# Reading an Antibody Interface on an SMc04008-like Domain, Mutant by Mutant

Target, an SMc04008-like domain-containing protein from Pseudomonadota: MNKKTEIQSAVFERLINHLQNESSVQNIDLMILAGFCRNCLSKWFQEEADNMGEEIDPDSARELVYGMPYKEWKTLYQKPATQEQLDQMDARKNK

Starting antibody Fv (HC is the heavy chain, LC the light chain; numbering is sequential along each chain): VH: QVQLVETGGGLVQPGGSLRLSCEASEITLSDYWMTWVRQAPGKGLEWVSLITRRGRTHLSDSLKGRFTVSRDNSKNTMNLEMNSLRAGDTAVYYCARGGVRRNYILDVWGQGTTVTVSS VL: AIQLTQSPSSLSASVGDRVTITCQATHDIDNDVNWYQQKPGKAPKLLIYDALNLHTGVPSRFSGSGFGTTFTFTISSLQPEDIATYFCHQYDDYPRIFGPGTKVEIK

Folding the sequences together gives this model.
Amino acid sequence: MNKKTEIQSAVFERLINHLQNESSVQNIDLMILAGFCRNCLSKWFQEEADNMGEEIDPDSARELVYGMPYKEWKTLYQKPATQEQLDQMDARKNK
Amino acid sequence: QVQLVETGGGLVQPGGSLRLSCEASEITLSDYWMTWVRQAPGKGLEWVSLITRRGRTHLSDSLKGRFTVSRDNSKNTMNLEMNSLRAGDTAVYYCARGGVRRNYILDVWGQGTTVTVSS
Amino acid sequence: AIQLTQSPSSLSASVGDRVTITCQATHDIDNDVNWYQQKPGKAPKLLIYDALNLHTGVPSRFSGSGFGTTFTFTISSLQPEDIATYFCHQYDDYPRIFGPGTKVEIK
Repeated sequence: MNKKTEIQSAVFERLINHLQNESSVQNIDLMILAGFCRNCLSKWFQEEADNMGEEIDPDSARELVYGMPYKEWKTLYQKPATQEQLDQMDARKNK
Repeated sequence: QVQLVETGGGLVQPGGSLRLSCEASEITLSDYWMTWVRQAPGKGLEWVSLITRRGRTHLSDSLKGRFTVSRDNSKNTMNLEMNSLRAGDTAVYYCARGGVRRNYILDVWGQGTTVTVSS
Repeated sequence: AIQLTQSPSSLSASVGDRVTITCQATHDIDNDVNWYQQKPGKAPKLLIYDALNLHTGVPSRFSGSGFGTTFTFTISSLQPEDIATYFCHQYDDYPRIFGPGTKVEIK
């Protein structure tokens, strides 16, 4: 593994740790701002692992990104989407 | 063009068994997550099972113990072994391919094979 | 286990009408919803993935929205070829179930 790959891996670890500390930020907030969220990162991790011949179940990939079991994170931090947030997601799609 | 073809359907008595096969053109099935979905006459779609690229399987809870999904890499087929069949298993059975990078979308479907469980 | 409902179960509309179908989940599933179209006598076809995204080759009159527990599928201007049953599908957890379907017909 070359230095660039190791650096990218370390940056990814910092990213997910940062998101774990931003527990008040909802996945829908991230979707509105940037078109991805914690759920997206866990899917990408699972998809890239699968492409490399490693297979990770969804709950394991989620636990990596969230820093805890997904169900637990939902109980502690997740809030229902507001109508305003849903409207903002629709506006971002802008079709 | 990628095509999926299901075979093995037919008429069977309650308690009987059938083996369905899904064969693909132009792709290697073991490179994809593969799914069985069934549809009873006049009813909606019911997820049955899947097999991952590494061969791990998931089945619908109501079908565990009666159905088994497997893959035969030498024949490039996915199979569904159905045992202890009941009238409620009467349906069209589709195989479907998971997307290239998104295993959770079903982007290619076969035309289905019909299983009828009747005395 | 996650359950899905769809409303309405069927609808009849005129060519050019805006059609809206709602899918509701019993649990928060973020954006883990796809929409499939099944024309009579045909296999299903993917239209929308991850709640919002149009699959390659799908006409732009189709769209999806929603996050969490409530999801909406819209046909902005109904065409004759859109006669079909439409299914939402959740993949947040196993089993990866489909909604019961909404049958769309032309008046």

Structures and outcomes here are computed, not measured: each effect on binding is inferred from how a structure prediction model rated the modelled interface.

## 1. HC Arg53 to Val with HC Arg101 to His

The first baseline is the starting design. In CDR-H2, HC Arg53 forms a salt bridge with target Asp50, packs against it and hydrogen-bonds to its backbone. In CDR-H3, HC Arg101 forms a salt bridge with target Glu48. What happens when both arginines are replaced?

Prediction: computed binding goes down, and the baseline stays. Val53 still packs on Asp50, while His101 hydrogen-bonds to target Asn51 instead of pairing with Glu48. The likely reason is the loss of positive charge beside acidic target residues, though the pair cannot say which mutation matters more.

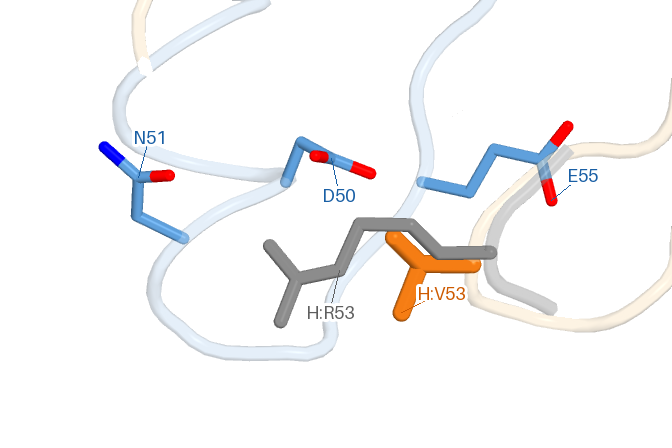
HC Arg53 to Val beside target Asp50, Asn51 and Glu55, with the old side chain gray, the new one orange and target residues blue. Throughout, dashed lines are the polar contacts of just the one model drawn; some don't hold up in repeat predictions, and the text doesn't count them.

## 2. HC Arg53 to Lys with LC Asp92 to Glu

HC Arg53 has the Asp50 contacts just described. LC Asp92, in CDR-L3, forms salt bridges with target Arg62 and Lys74 and a hydrogen bond with Tyr70; its backbone also hydrogen-bonds to Arg62. Does keeping each charge but changing the side chain's length or shape matter?

Prediction: no real change, so the baseline stays. Lys53 keeps the salt bridge to Asp50. Glu92 keeps the backbone bond to Arg62 and the salt bridge to Lys74, and packs on Tyr70, but loses its salt bridge to Arg62. Conserved charge probably explains the tolerance.

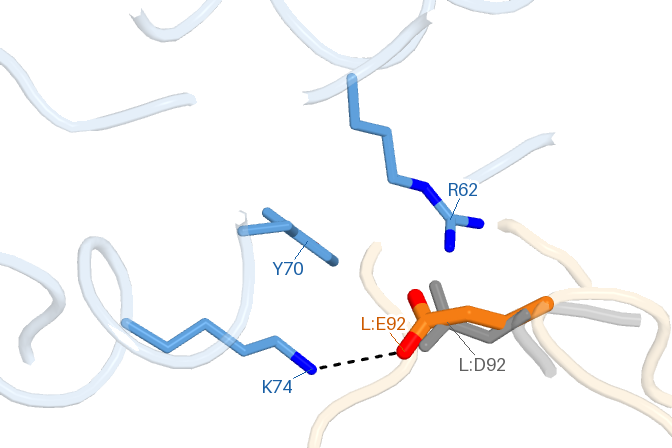
LC Asp92 to Glu, with target Arg62, Tyr70 and Lys74.

## 3. HC Arg101 to His with HC Arg102 to Asp

Both residues sit in CDR-H3. HC Arg101 holds its salt bridge to target Glu48, while HC Arg102 only grazes target Glu47. What if one becomes histidine and the other turns acidic?

Prediction: the effect is negative, and the baseline stays. His101 makes no steady contact, and Asp102 sits near Glu47, negative facing negative. Elsewhere, HC Arg53 loses its bond to the Asp50 backbone, HC Arg56 its salt bridge to target Asp57, and HC Tyr104 its packing on target Lys43. Charge repulsion may contribute, alongside the lost Glu48 pairing.

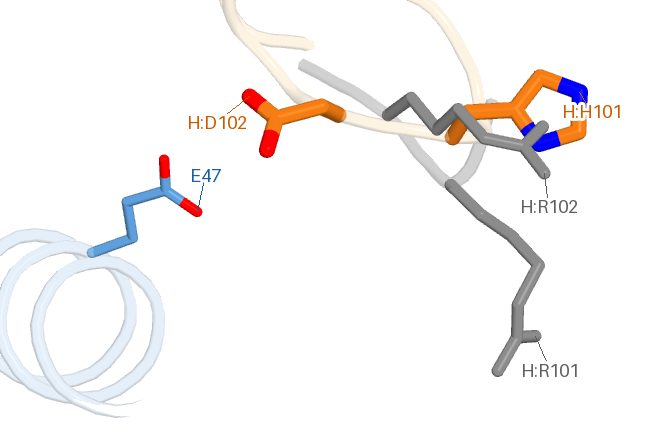
HC Arg101 to His and HC Arg102 to Asp near target Glu47, with the old binder laid onto the new pose.

## 4. LC Leu52 to Pro

LC Leu52, in CDR-L2, packs on target Met89. Can proline stand in for it?

Prediction: computed binding holds steady, and the baseline stays. Pro52 gives up the Met89 packing and merely brushes target Lys93. The contacts alone would suggest a loss, so they do not explain this result.

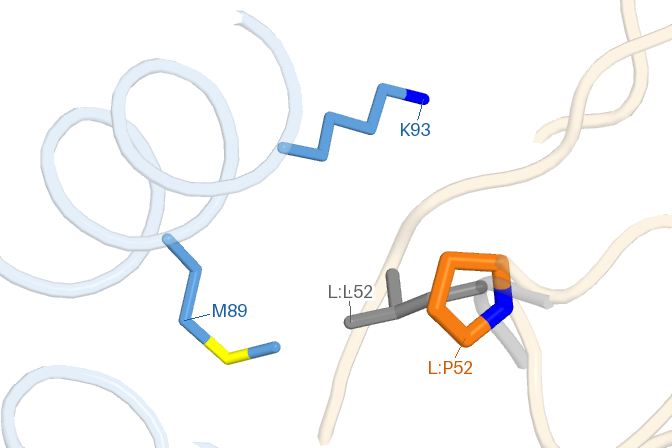
LC Leu52 to Pro, with target Met89 and Lys93.

## 5. HC Arg54 to Gly with LC Asp92 to Glu

HC Arg54, in CDR-H2, packs on target Glu55, and its backbone hydrogen-bonds to the same residue. LC Asp92 still pairs with target Arg62 and Lys74 and bonds to Tyr70. How much does the arginine side chain contribute?

Prediction: the mutant is level with the baseline, which stays. Gly54 retains the backbone bond to Glu55. Glu92 keeps the Lys74 salt bridge, the Tyr70 hydrogen bond and the backbone bond to Arg62, adds packing on Tyr70, and loses the Arg62 salt bridge. A backbone contact does not need the arginine side chain, which may be why its removal is tolerated.

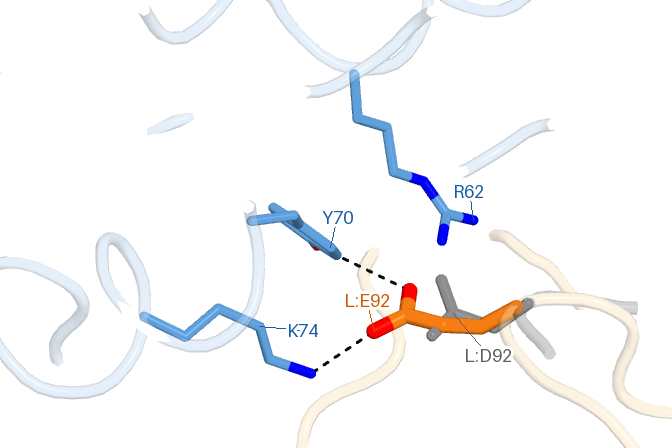
LC Asp92 to Glu in this second pairing, with target Arg62, Tyr70 and Lys74.

## 6. HC Arg101 to Tyr with LC Asp92 to Ala

HC Arg101 pairs with target Glu48; LC Asp92 pairs with target Arg62 and Lys74 and bonds to Tyr70. What if both charges disappear?

Prediction: computed binding falls, and the baseline stays. Tyr101 packs on target Asn51, and Ala92 keeps only its backbone bond to Arg62. Other light-chain contacts also go: Asp30 to target Gln78, Asp50 to target Lys43, and Phe67 to target Met89. Losing complementary charge at two sites is a plausible cause, but the two are not separated.

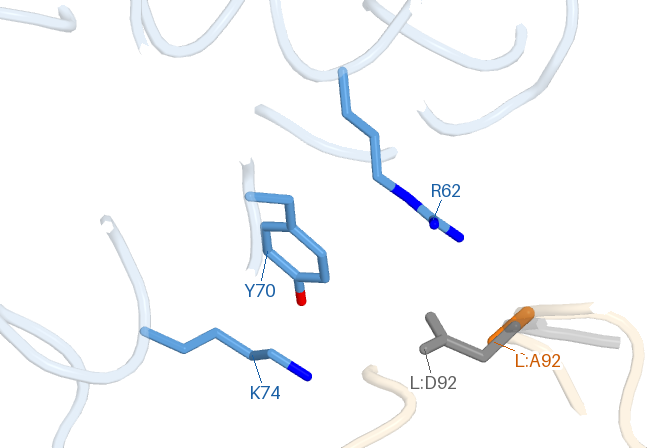
LC Asp92 to Ala, with target Arg62, Tyr70 and Lys74.

## 7. HC Trp33 to Leu with LC Asp92 to Tyr

HC Trp33, in CDR-H1, hydrogen-bonds to target Asp50. LC Asp92 has the same charged contacts as before. Could a smaller greasy residue and a larger aromatic one do these jobs?

Prediction: the effect is negative, and the baseline is unchanged. Leu33 makes no steady contact. Tyr92 packs on target Arg62 and Tyr70, hydrogen-bonds to Lys74 and keeps the backbone bond to Arg62, but it cannot form salt bridges. Leucine's side chain cannot hydrogen-bond to Asp50 either, so both changes may contribute.

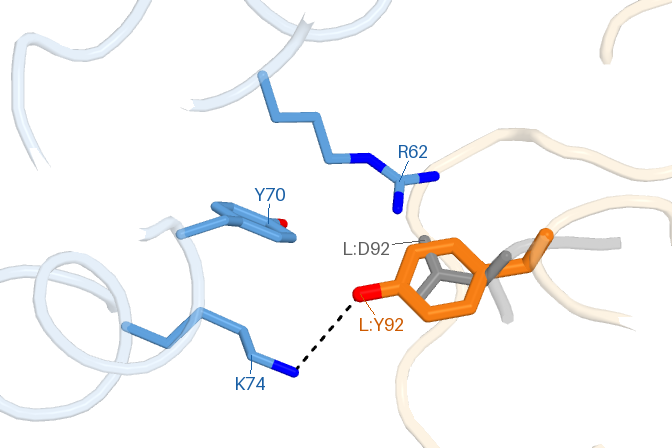
LC Asp92 to Tyr, with target Arg62, Tyr70 and Lys74.

## 8. HC His58 to Tyr with LC Asn31 to His

HC His58, in CDR-H2, has no steady target contact. LC Asn31, in CDR-L1, hydrogen-bonds to target Asn39 and Lys43. What do two ring-bearing replacements do?

Prediction: computed binding goes up, and this mutant becomes the baseline. Tyr58 hydrogen-bonds to target Gln46, and His31 packs on target Met31 in place of the old polar contacts. Nearby, HC Thr52 shifts its hydrogen bond from target Glu55 to Asp50. The new contact at a formerly idle position may help, but the credit belongs to the pair.

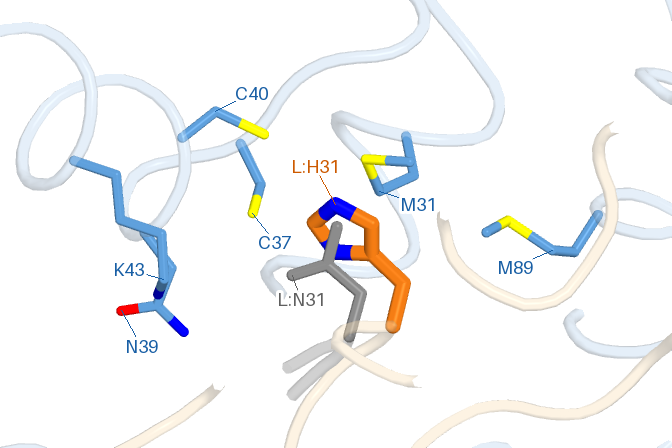
LC Asn31 to His, with target Met31, Cys37, Asn39, Cys40, Lys43 and Met89.

## 9. HC Tyr58 to Arg with LC Asp28 to Tyr

In the new baseline, HC Tyr58 bonds to target Gln46, and LC Asp28, in CDR-L1, packs on target Gln78. Would arginine on one side and tyrosine on the other do better?

Prediction: binding is computed to weaken, and the baseline stays. Arg58 only skims target Asp57 and Pro58. Tyr28 packs on Gln78 and hydrogen-bonds to it, while HC Thr52 loses its bond to Asp50. The light-chain gain apparently fails to offset what is lost on the heavy chain.

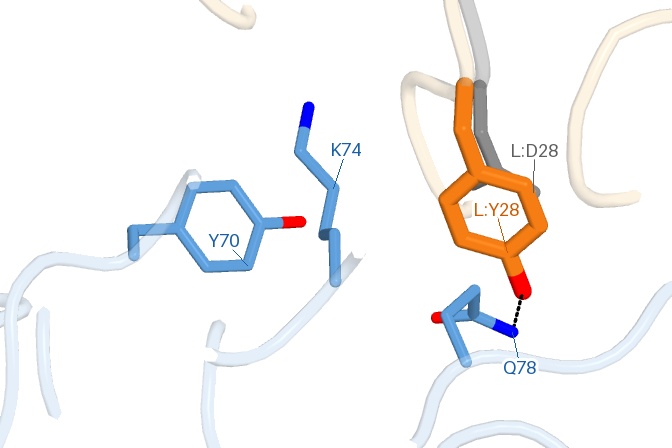
LC Asp28 to Tyr, with target Tyr70, Lys74 and Gln78.

## 10. HC Trp33 to Asn with HC Arg53 to Ser

HC Trp33 now packs on target Asp50. HC Arg53 hydrogen-bonds to target Asn51 and packs on it, while its backbone bonds to Asp50. Can two small polar residues replace them?

Prediction: computed binding drops, and the baseline stays. Neither Asn33 nor Ser53 makes a steady contact, and the bonds from HC Thr52 to Asp50 and from HC Tyr58 to Gln46 vanish too. The smaller side chains probably reach too little of the target.

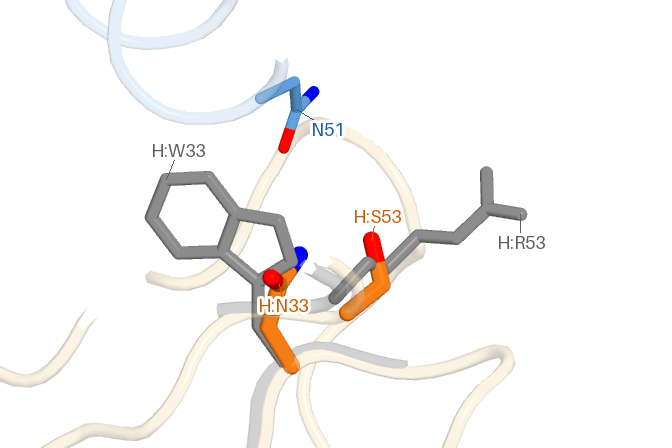
HC Trp33 to Asn and HC Arg53 to Ser near target Asn51, with the old binder laid onto the new pose.

## 11. HC Arg53 to Lys with LC His31 to Asn

HC Arg53 contacts target Asp50 and Asn51 as above, and LC His31 packs on target Met31. What if position 53 becomes lysine while position 31 returns to its original asparagine?

Prediction: the effect is negative, and the baseline holds. Lys53 packs on Asp50 and forms a salt bridge with it, but Asn31 only grazes Met31, Asn39 and Lys43. HC Thr52 moves back to Glu55, and HC Tyr58 loses Gln46. Weaker packing at position 31 is one possible reason.

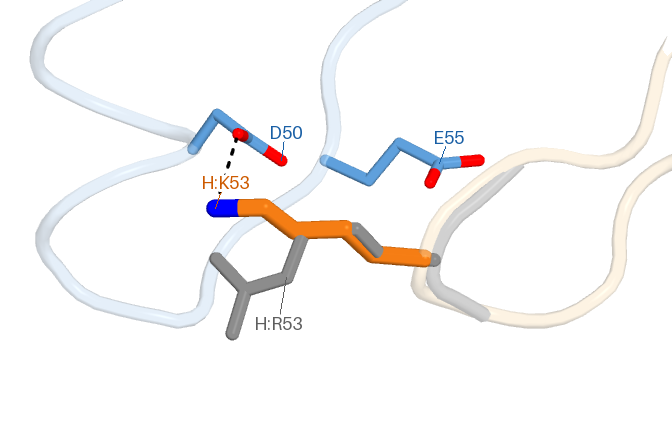
HC Arg53 to Lys, with target Asp50 and Glu55 and the old binder laid onto the new pose.

## 12. HC Arg53 to Lys

Here the lysine mutation stands alone, replacing the same Asp50 and Asn51 contacts. Is it costly by itself?

Prediction: binding is computed to be about the same, and the baseline stays. Lys53 keeps the backbone bond to Asp50 and the hydrogen bond to Asn51, losing only the packing on Asn51. Both side chains are long and positive, which fits the neutral result. It also suggests that the previous mutant's drop owes something to LC Asn31, alone or in combination.

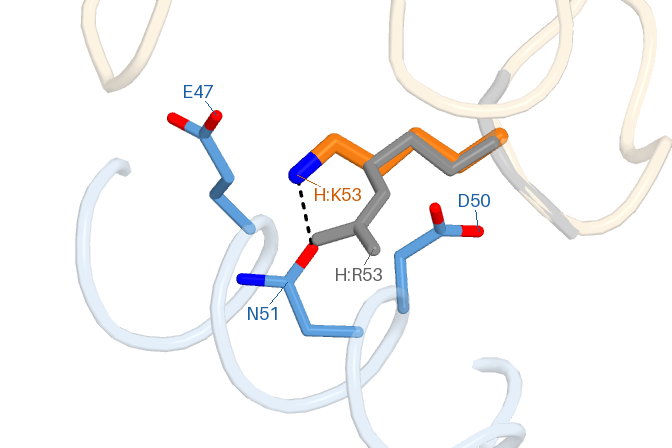
HC Arg53 to Lys as a single mutation, with target Glu47, Asp50 and Asn51.

## 13. HC Tyr32 to His with LC Asp92 to Glu

HC Tyr32, in CDR-H1, has no steady target contact. LC Asp92 now forms a salt bridge with target Arg62, plus its backbone bond there. Does either position notice the swap?

Prediction: essentially no effect, so the baseline stays. His32 remains without a steady contact, and Glu92 reproduces both Arg62 contacts. Several CDR-H2 contacts rearrange, including loss of the bond from HC Tyr58 to Gln46. Retained negative charge at LC 92 fits the result.

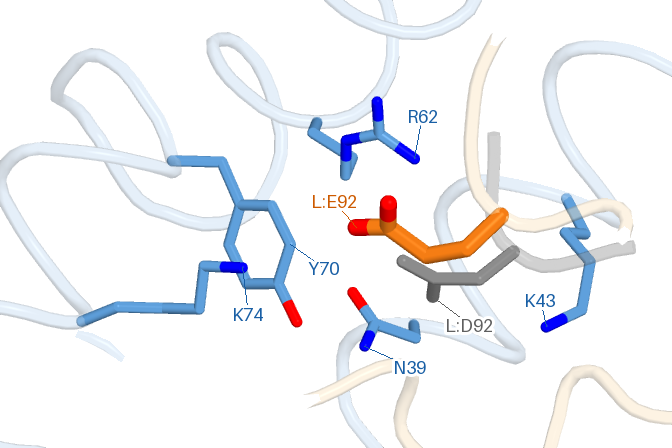
LC Asp92 to Glu, with target Asn39, Lys43, Arg62, Tyr70 and Lys74.

## 14. HC Asn103 to Lys

HC Asn103, in CDR-H3, hydrogen-bonds to target Glu47 and packs on it. Does a positive charge help among these acidic neighbors?

Prediction: computed binding barely moves, and the baseline stays. Lys103 forms a salt bridge with target Asp50, a hydrogen bond with Asn51 and a backbone bond to Glu47. Meanwhile, HC Arg53 loses Asn51 and HC Tyr58 loses Gln46. The gains and losses may roughly cancel.

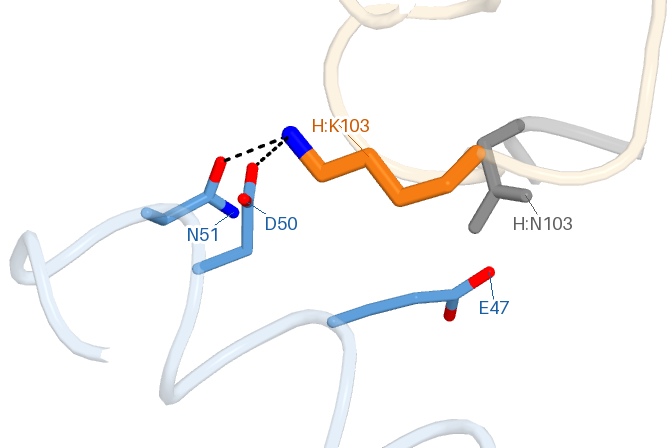
HC Asn103 to Lys, with target Glu47, Asp50 and Asn51.

## 15. LC Leu52 to Ile

LC Leu52 now packs on target Met89 and Lys93. Does isoleucine, equally greasy but differently branched, change anything?

Prediction: the effect is positive, and this mutant becomes the baseline. Ile52 packs on Met89, Lys93 and also target Arg92, while LC Asp92 gains a salt bridge to target Lys43. The broader packing probably helps, and as a single mutation it takes the credit itself.

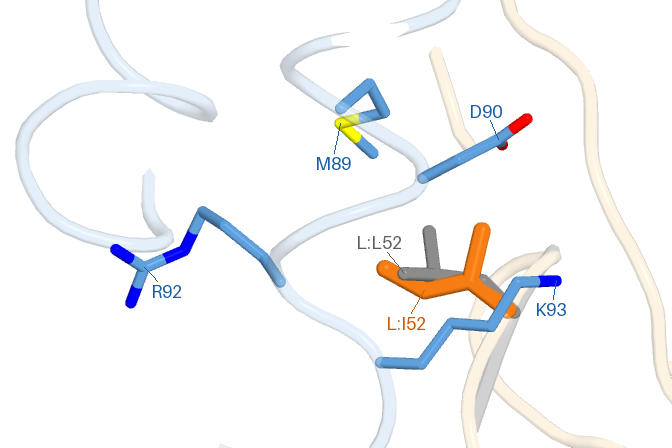
LC Leu52 to Ile, with target Met89, Asp90, Arg92 and Lys93.

## 16. LC Asp30 to Trp with LC Asp32 to Ile

Both residues are in CDR-L1. LC Asp30 packs on target Asn39, and LC Asp32 forms a salt bridge with target Lys43. Can hydrophobic bulk replace two acids?

Prediction: computed binding collapses, a large drop, and the baseline stays. The model no longer settles on a trustworthy placement, so no new contacts can be read. Removing negative charge near Lys43 is a likely factor, but the two mutations are not separated.

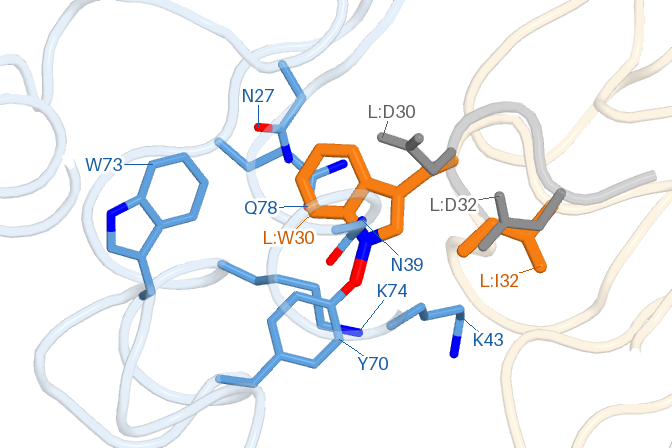
LC Asp30 to Trp and LC Asp32 to Ile, with target Asn27, Asn39, Lys43, Tyr70, Trp73, Lys74 and Gln78.

## 17. HC Arg54 to Ala with HC Arg56 to Asn

Both sit in CDR-H2. HC Arg54 packs on target Asp50, Asn51 and Gly53, its side chain bonds to the Asn51 backbone, and its own backbone bonds to Asp50. HC Arg56 forms a salt bridge with target Glu55, packs on Glu55 and Asp57, and bonds to the Ile56 backbone. What if both are trimmed?

Prediction: computed binding goes up, and this mutant becomes the baseline. Ala54 keeps the backbone bond to Asp50 and packs on Asp50 and Gly53. Asn56 hydrogen-bonds to Asp50 and packs on Glu55. There are fewer charged contacts than before, so the contacts do not explain the gain.

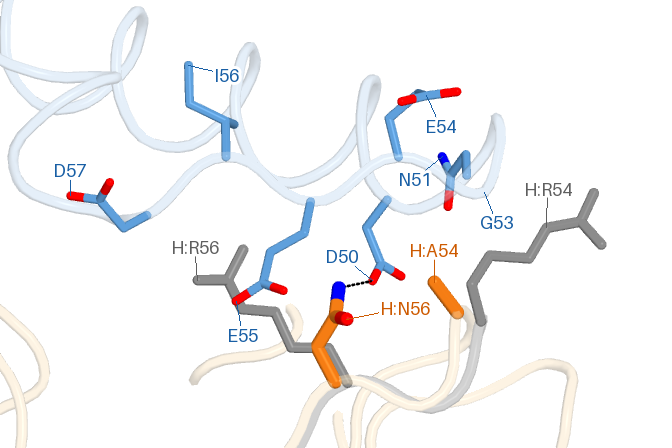
HC Arg54 to Ala and HC Arg56 to Asn, with target Asp50, Asn51, Gly53, Glu54, Glu55, Ile56 and Asp57.

## 18. HC Tyr58 to Thr with LC His31 to Ile

HC Tyr58 bonds to target Gln46 and packs on target Pro58; LC His31 packs on target Met31. Do smaller or greasier residues suffice?

Prediction: the effect is strongly negative, and the baseline stays. Thr58 makes no steady contact, although Ile31 still packs on Met31. HC Thr52 loses its packing on Asp50, and HC Asn56 its bond there. Losing the large aromatic ring at HC 58 is a plausible cause, but Ile31 may share the blame.

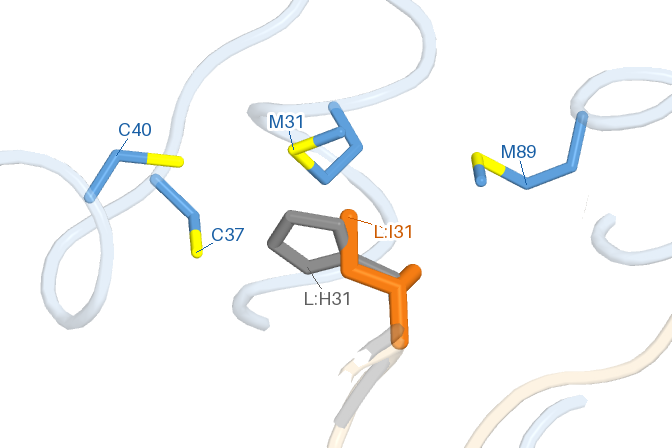
LC His31 to Ile, with target Met31, Cys37, Cys40 and Met89.

## The best design and what this target wants

The overall best is the mutant from section 17. It carries HC His58 to Tyr, LC Asn31 to His, LC Leu52 to Ile, HC Arg54 to Ala and HC Arg56 to Asn, and its computed binding is far above the starting design's.

Final sequence: VH: QVQLVETGGGLVQPGGSLRLSCEASEITLSDYWMTWVRQAPGKGLEWVSLITRAGNTYLSDSLKGRFTVSRDNSKNTMNLEMNSLRAGDTAVYYCARGGVRRNYILDVWGQGTTVTVSS VL: AIQLTQSPSSLSASVGDRVTITCQATHDIDHDVNWYQQKPGKAPKLLIYDAINLHTGVPSRFSGSGFGTTFTFTISSLQPEDIATYFCHQYDDYPRIFGPGTKVEIK

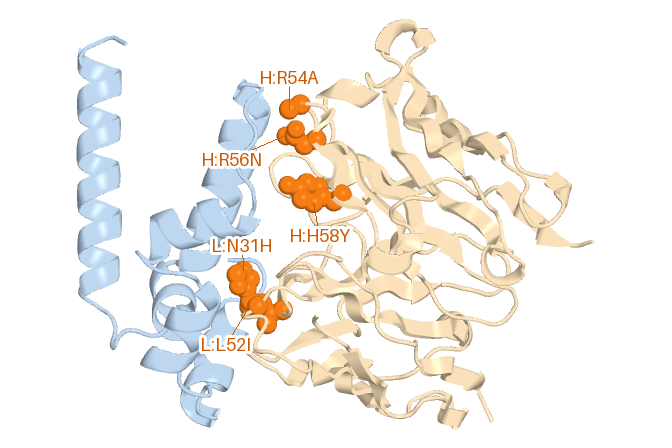
The whole final complex, with the target pale blue, the binder pale orange and side chains that differ from the start shown as orange spheres.

The predictions favor a heavy chain that meets the target's acidic stretch, Glu47 to Asp57, with selected positive and aromatic residues. HC 53 wants a long positive side chain: lysine matches arginine, while valine and serine appear only in weaker pairs. HC 101 seems to want arginine, since histidine and tyrosine both come with losses. HC 33 favors tryptophan over leucine or asparagine, and HC 58 favors tyrosine over arginine or threonine, though all these comparisons involve paired mutations. More arginine is not automatically better: HC 54 tolerates glycine, and alanine there, together with asparagine at HC 56, accompanies a gain.

The light chain faces a more basic patch and wants acids. LC 92 accepts aspartate or glutamate, while alanine and tyrosine come with losses. LC Asp30 and Asp32 are best left alone, because replacing both with hydrophobic residues gives a large predicted drop. LC 52 suits isoleucine, the clearest single gain, and LC 31 appears to suit histidine, with less certainty.

Above all, avoid stripping charge where it faces its opposite, placing acids beside Glu47, or shrinking the aromatic residues at HC 33 and HC 58.